Mutating a minibinder against a Eubacteriales cytoplasmic protein

The target was a cytoplasmic protein from Eubacteriales, possibly just one domain of it, and the binder was an 88-residue miniprotein.

Target sequence: MADLENMAFLKLRPVSDTRLTEQVTPLLCPGEKIVQQYQGIRDGVLFTDRRIIAVNTQGFTGRKKAFVAMPYSRIQAYSIESAGVIDFDSEVRIWLAGLGMATFELVAGADIFALARLIGSGVPT

Starting binder: EEEEEEERELKIVLPWRGKPAVSLQLKLDRGITLRTLRRALDKLVKRFEREFRRELDEGDEEEYKRFLRNFKKFLRFILERRERRQEE

Computed backbone of the complex, before any changes:
Amino acid sequence: MADLENMAFLKLRPVSDTRLTEQVTPLLCPGEKIVQQYQGIRDGVLFTDRRIIAVNTQGFTGRKKAFVAMPYSRIQAYSIESAGVIDFDSEVRIWLAGLGMATFELVAGADIFALARLIGSGVPT
Amino acid sequence: EEEEEEERELKIVLPWRGKPAVSLQLKLDRGITLRTLRRALDKLVKRFEREFRRELDEGDEEEYKRFLRNFKKFLRFILERRERRQEE
């Protein structure tokens, strides 16, 4: 996997279709549950009960797919910026030990509080 | 018909080695400046250095230095995003 340093996942919109689920199902551990799914510009981002999984969703032109797993247990620090209501965008930033830093820009419609609880507890809510 | 101020909050959490996190929560109203934010982040670093000093007696000094350097880098990462917003 490529270096995560300063990665950004922009304009993440909540989605409920099965496309992302189907792509990541082979990667899931026994009993691992997908809690929320988002589709951004280039990447799908899934929050499971154990980790964040990012997957490149652009095209089939290459034979390899880029999957990045960001376990909640590896998060050394995180920040959340929000207006406290779903009608405004929010940002989550994480620092992962040994992997680097990532930004998740969530558009209006995302439940930032549920997501914050998931990250903070390391378990689904 | 209240004035719809977009009062954003910034929360930074540092859960270190399974211990209660050092955290900072700020309201980001229209009056907050980059200087005030930077000052708050500097205070957070000083508080962490104070707490982590005790941990050093039981840990690797080089690991502490790397961690602190990376923590400051993370805080700069946050500050740079805010800087871009104010340029808009």

The site lay mostly on target strands, running from Q76 to A83 and taking in E91, R93, W95 and M101, with loop residues such as D89 nearby. The binder's first strand paired with the backbone of target Y78, I80 and S82, while its second helix laid aromatic side chains around target W95 and arginines beside E81 and E91.

All structures and binding outcomes here were computed, not measured. Each variant was compared with the reference, the best design up to that point.

E6K left predicted binding about the same. In a binder loop, the glutamate had sat near the like charge of target D89, and the lysine lay against target F88 instead. Removing that apparent repulsion brought no clear benefit, so the starting design remained the reference.

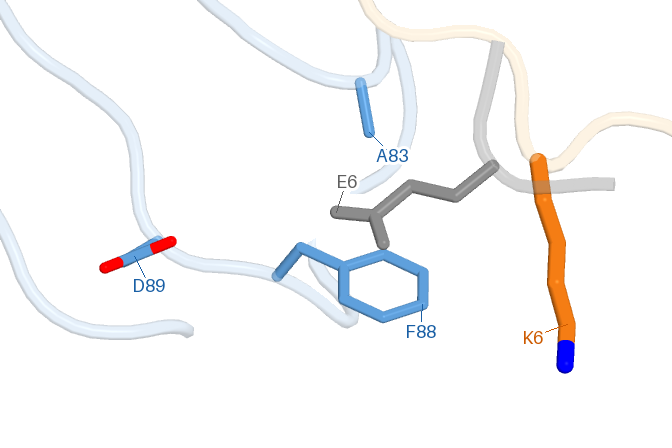
E6K beside target A83, F88 and D89, with the old side chain gray, the new one orange and the target's residues blue. Throughout, dashed lines are the polar contacts of just the one model drawn; a bond that most other predictions lack is treated as absent in the text.

E9D was also predicted to be neutral. Both residues made the same backbone hydrogen bond from the binder's strand to target S82, and binder P15 moved against target Q76. A main-chain bond can survive a shorter side chain, which probably explained the tolerance.

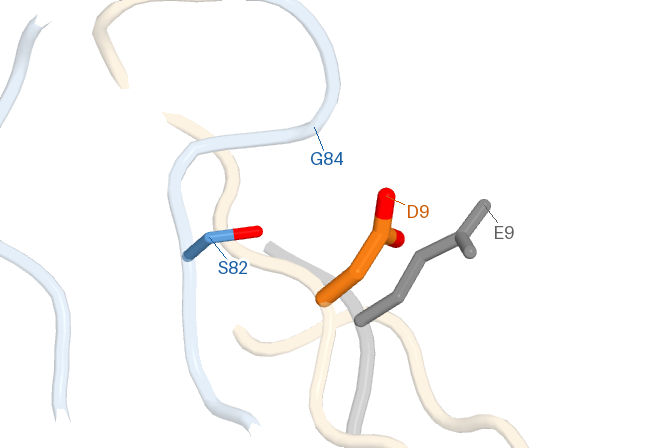
E9D with target S82 and G84.

L28E gave a predicted loss, and the complex could no longer be modelled reliably. This loop leucine had rested on target E81, so the mutation may have exchanged a useful packing contact for repulsion between carboxylates.

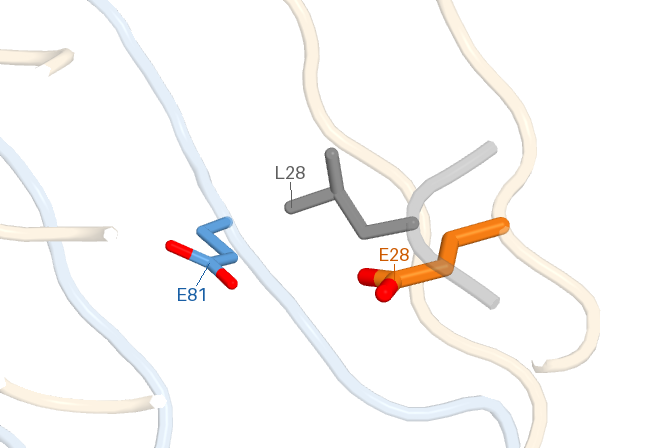
L28E with target E81.

N70Q made no appreciable difference to predicted binding. From the second helix, the longer amide leaned on target W95 just as the shorter one had. A backbone hydrogen bond appeared between binder F77 and target R93, without evident benefit.

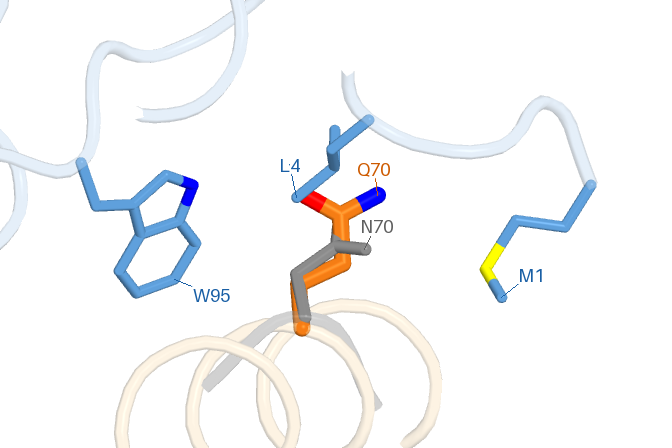
N70Q with target M1, L4 and W95.

For F74Y, the predicted effect was strongly negative, and no dependable binding geometry emerged. The phenylalanine had reached from the second helix into a patch formed by target A77, Y78, R93, I94, W95 and M101. Tyrosine adds only a hydroxyl, but in such enclosed surroundings that group probably lacked either room or a hydrogen-bonding partner.

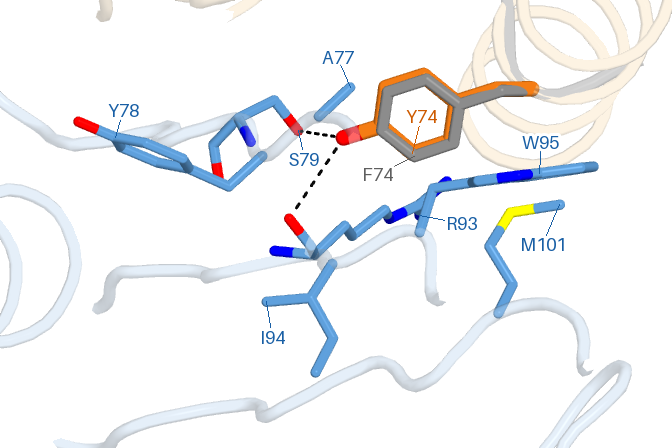
F74Y among target A77, Y78, S79, R93, I94, W95 and M101.

L10H produced a large predicted loss, again with an uncertain placement of the binder. This strand leucine had only grazed target S79, I80, E81 and R93, so its direct contacts hardly accounted for the result. A rigid, polar ring may have fitted poorly beside the paired strands.

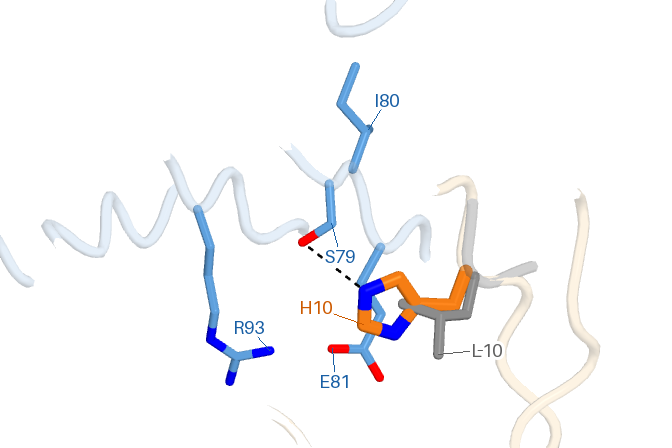
L10H with target S79, I80, E81 and R93.

R66S had essentially no predicted effect. The helical arginine had no consistent partner on the target, and the serine merely brushed target M1. Binder F77 picked up a contact with target N6, but position 66 itself appeared peripheral.

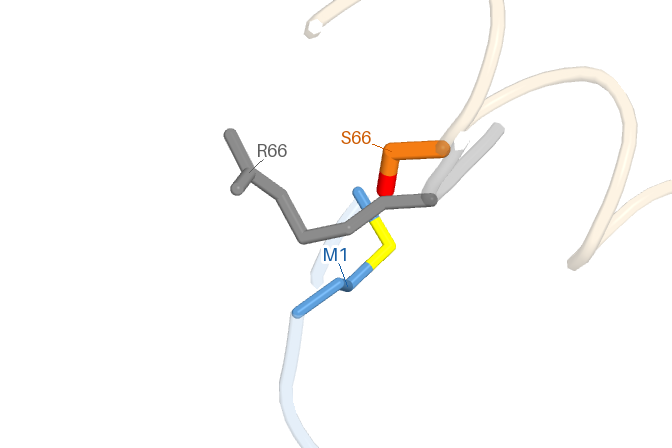
R66S with target M1.

P15L was predicted to boost binding greatly. The proline, in the binder's first strand, had made only glancing contact with target I75, Q76 and A77. Leucine packed against target I75, Q76, Y78 and V123 and formed a backbone hydrogen bond with Q76, although binder L14 loosened its contact with target A77. Proline has no amide hydrogen to donate and restricts the backbone, so replacing it plausibly extended the strand pairing while adding hydrophobic contact. This variant became the reference.

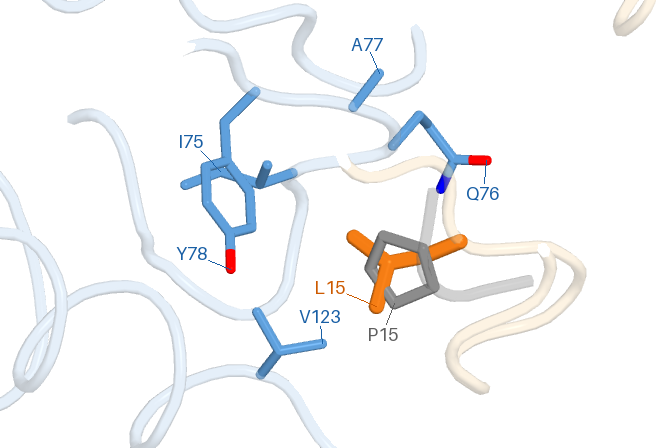
P15L with target I75, Q76, A77, Y78 and V123.

Next door, L14Y led to a large predicted loss. The tyrosine pressed on target Q76, A77 and W95, which the leucine had only skimmed, and binder R85 formed a salt bridge with target E91. However, binder F74 lost its contact with target I94. The bigger ring may have crowded the space where the binder's strand and helix met the target.

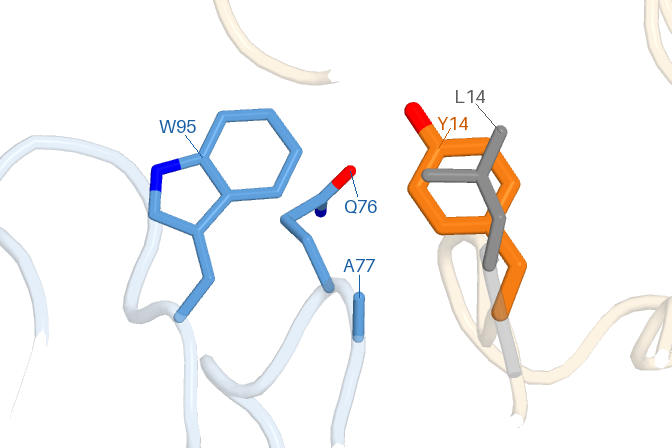
L14Y with target Q76, A77 and W95.

With I12V, predicted binding held steady. Both side chains lightly touched target Y78 and S79, and binder E6 gained a contact with target A83. Valine, like isoleucine, is beta-branched and suits a strand, and the missing carbon seemed dispensable.

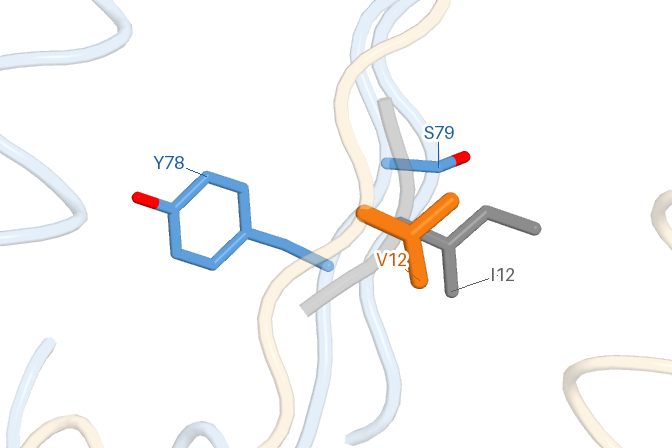
I12V with target Y78 and S79.

K73P was predicted to diminish binding. The lysine's faint contact with target M101 disappeared, while binder I12 and F71 settled against target S79 and A77, respectively. So small a lost contact seemed an unlikely cause. More plausibly, proline disturbed the helix immediately before binder F74.

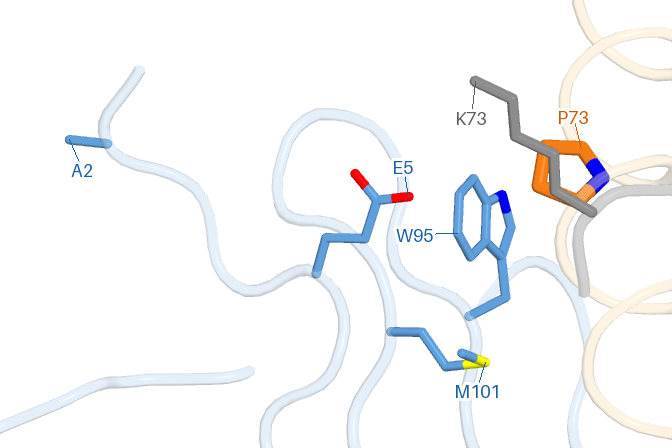
K73P with target A2, E5, W95 and M101.

L15S came out as a predicted loss. Serine kept the backbone hydrogen bond with target Q76 but gave up the leucine's packing on target I75, Q76, Y78 and V123. This suggested that leucine offered more than relief from proline, and that its hydrophobic side chain contributed too.

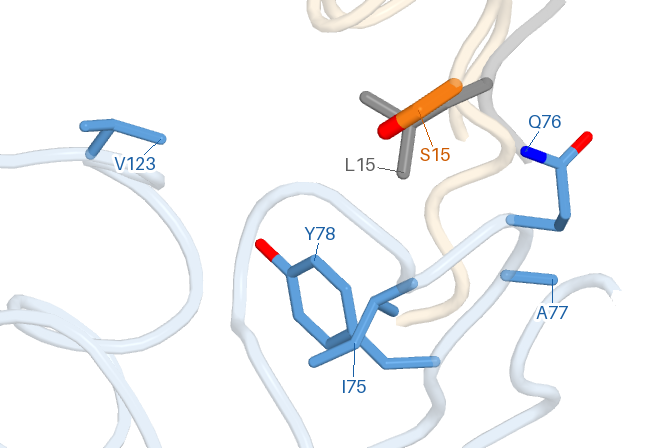
L15S with target I75, Q76, A77, Y78 and V123.

I12W had a strongly negative predicted effect and left no trustworthy model of the complex. Isoleucine had sat lightly against target Y78 and S79. Since valine was tolerated here, the indole was probably too bulky, either for the interface or for the binder's own fold.

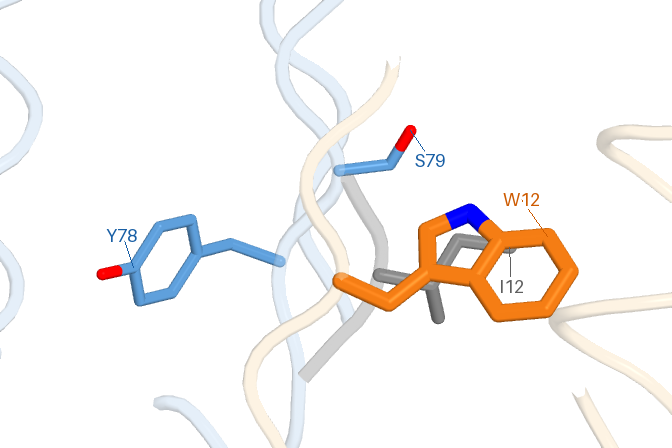
I12W with target Y78 and S79.

L10Y was predicted to diminish binding sharply. Unlike the loosely touching leucine, tyrosine packed on target E81 and hydrogen-bonded to it. Binder E7 also paired with the backbone of target G84, binder I12 met target S79, and binder R85 formed a salt bridge with target E91, while binder L28 lost its contact with target E81. These mostly added contacts did not explain the outcome. Together with histidine, the result suggested that polar aromatic rings suited position 10 poorly.

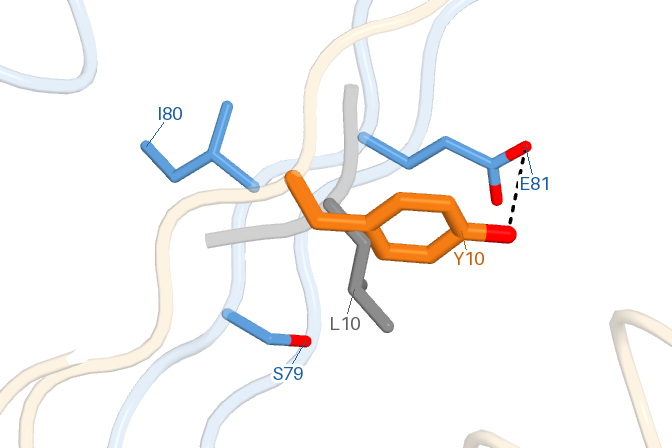
L10Y with target S79, I80 and E81.

L14F brought a predicted loss, milder than that of L14Y. Phenylalanine only grazed target Q76 and A77 and lacked the leucine's faint contact with target W95. The contacts offered little explanation, but both rings fared worse than leucine, pointing to size or shape and not just the tyrosine's hydroxyl.

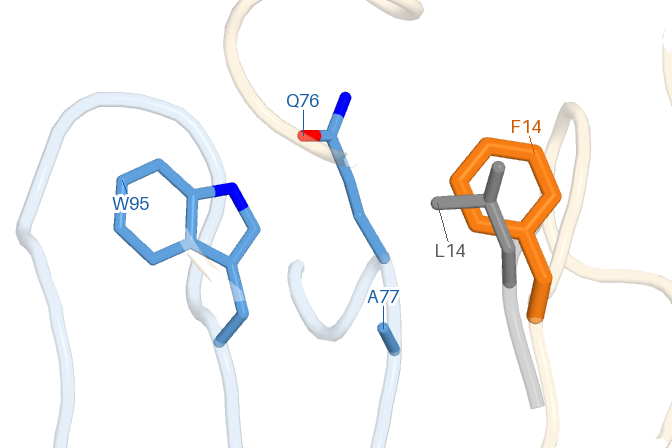
L14F with target Q76, A77 and W95.

F67N yielded a predicted gain. The helical phenylalanine had lain against target Q76 and W95, whereas asparagine hydrogen-bonded to Q76. Around it, binder F71 came onto target Q76, binder L15 exchanged target I75 for A77, and binder R85 formed a salt bridge with target E91, as it had in some losing variants. A small amide probably complemented the glutamine better than a ring did and let neighbouring side chains settle. The mutation joined P15L in the reference.

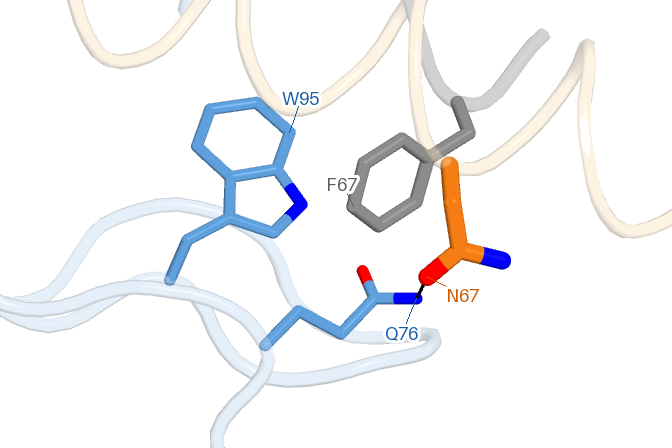
F67N with target Q76 and W95.

F77H left predicted binding roughly unchanged, and it was not carried forward. In the second helix, phenylalanine had contacted target N6, R93 and M101, while histidine retained only M101. The contacts with N6 and R93 apparently mattered little.

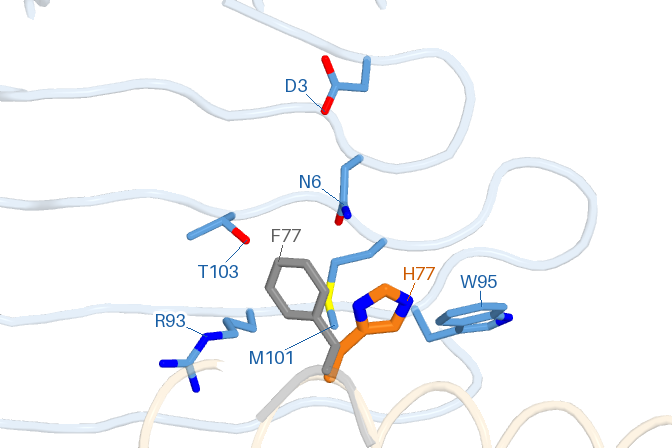
F77H with target D3, N6, R93, W95, M101 and T103.

The best design overall was therefore P15L/F67N, a large predicted gain over the start, with a confidently modelled interface.

Final binder: EEEEEEERELKIVLLWRGKPAVSLQLKLDRGITLRTLRRALDKLVKRFEREFRRELDEGDEEEYKRNLRNFKKFLRFILERRERRQEE

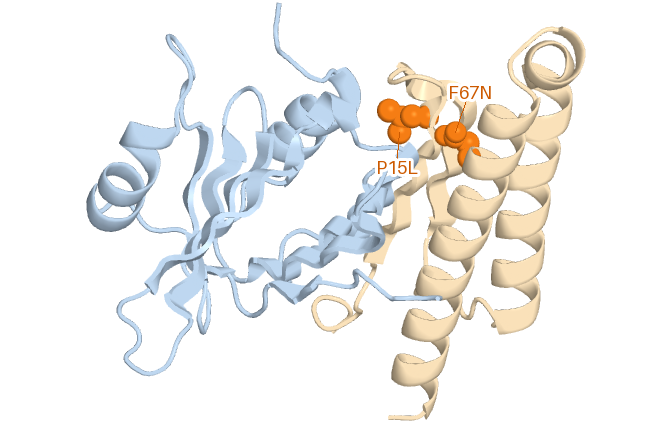
The whole final complex, with the target pale blue, the binder pale orange and the side chains changed by P15L/F67N as orange spheres.

Taken together, the predictions favored a binder strand paired along the target's edge, with binder E9, K11, V13 and L15 hydrogen-bonded to the backbone of target S82, I80, Y78 and Q76. Position 15 was best served by a hydrophobic side chain with a free backbone amide. Binder positions 10, 12 and 14 preferred modest aliphatic residues, even though they made little direct contact.

On the helix, the predictions favored phenylalanine at binder position 74, in the patch around target W95 and M101, and a small amide at 67 to meet target Q76. Binder R8, R81 and R85 supplied salt bridges to the acidic patch of target E81 and E91, though these arginines were never mutated, and leucine at binder position 28 covered target E81. Binder positions 6, 9, 66, 70 and 77 tolerated the substitutions tried. The changes to avoid in the binder were aromatic rings at 10, 12 or 14, proline at 15 or 73, serine in place of L15, a hydroxyl on the ring at 74, and an acid at 28.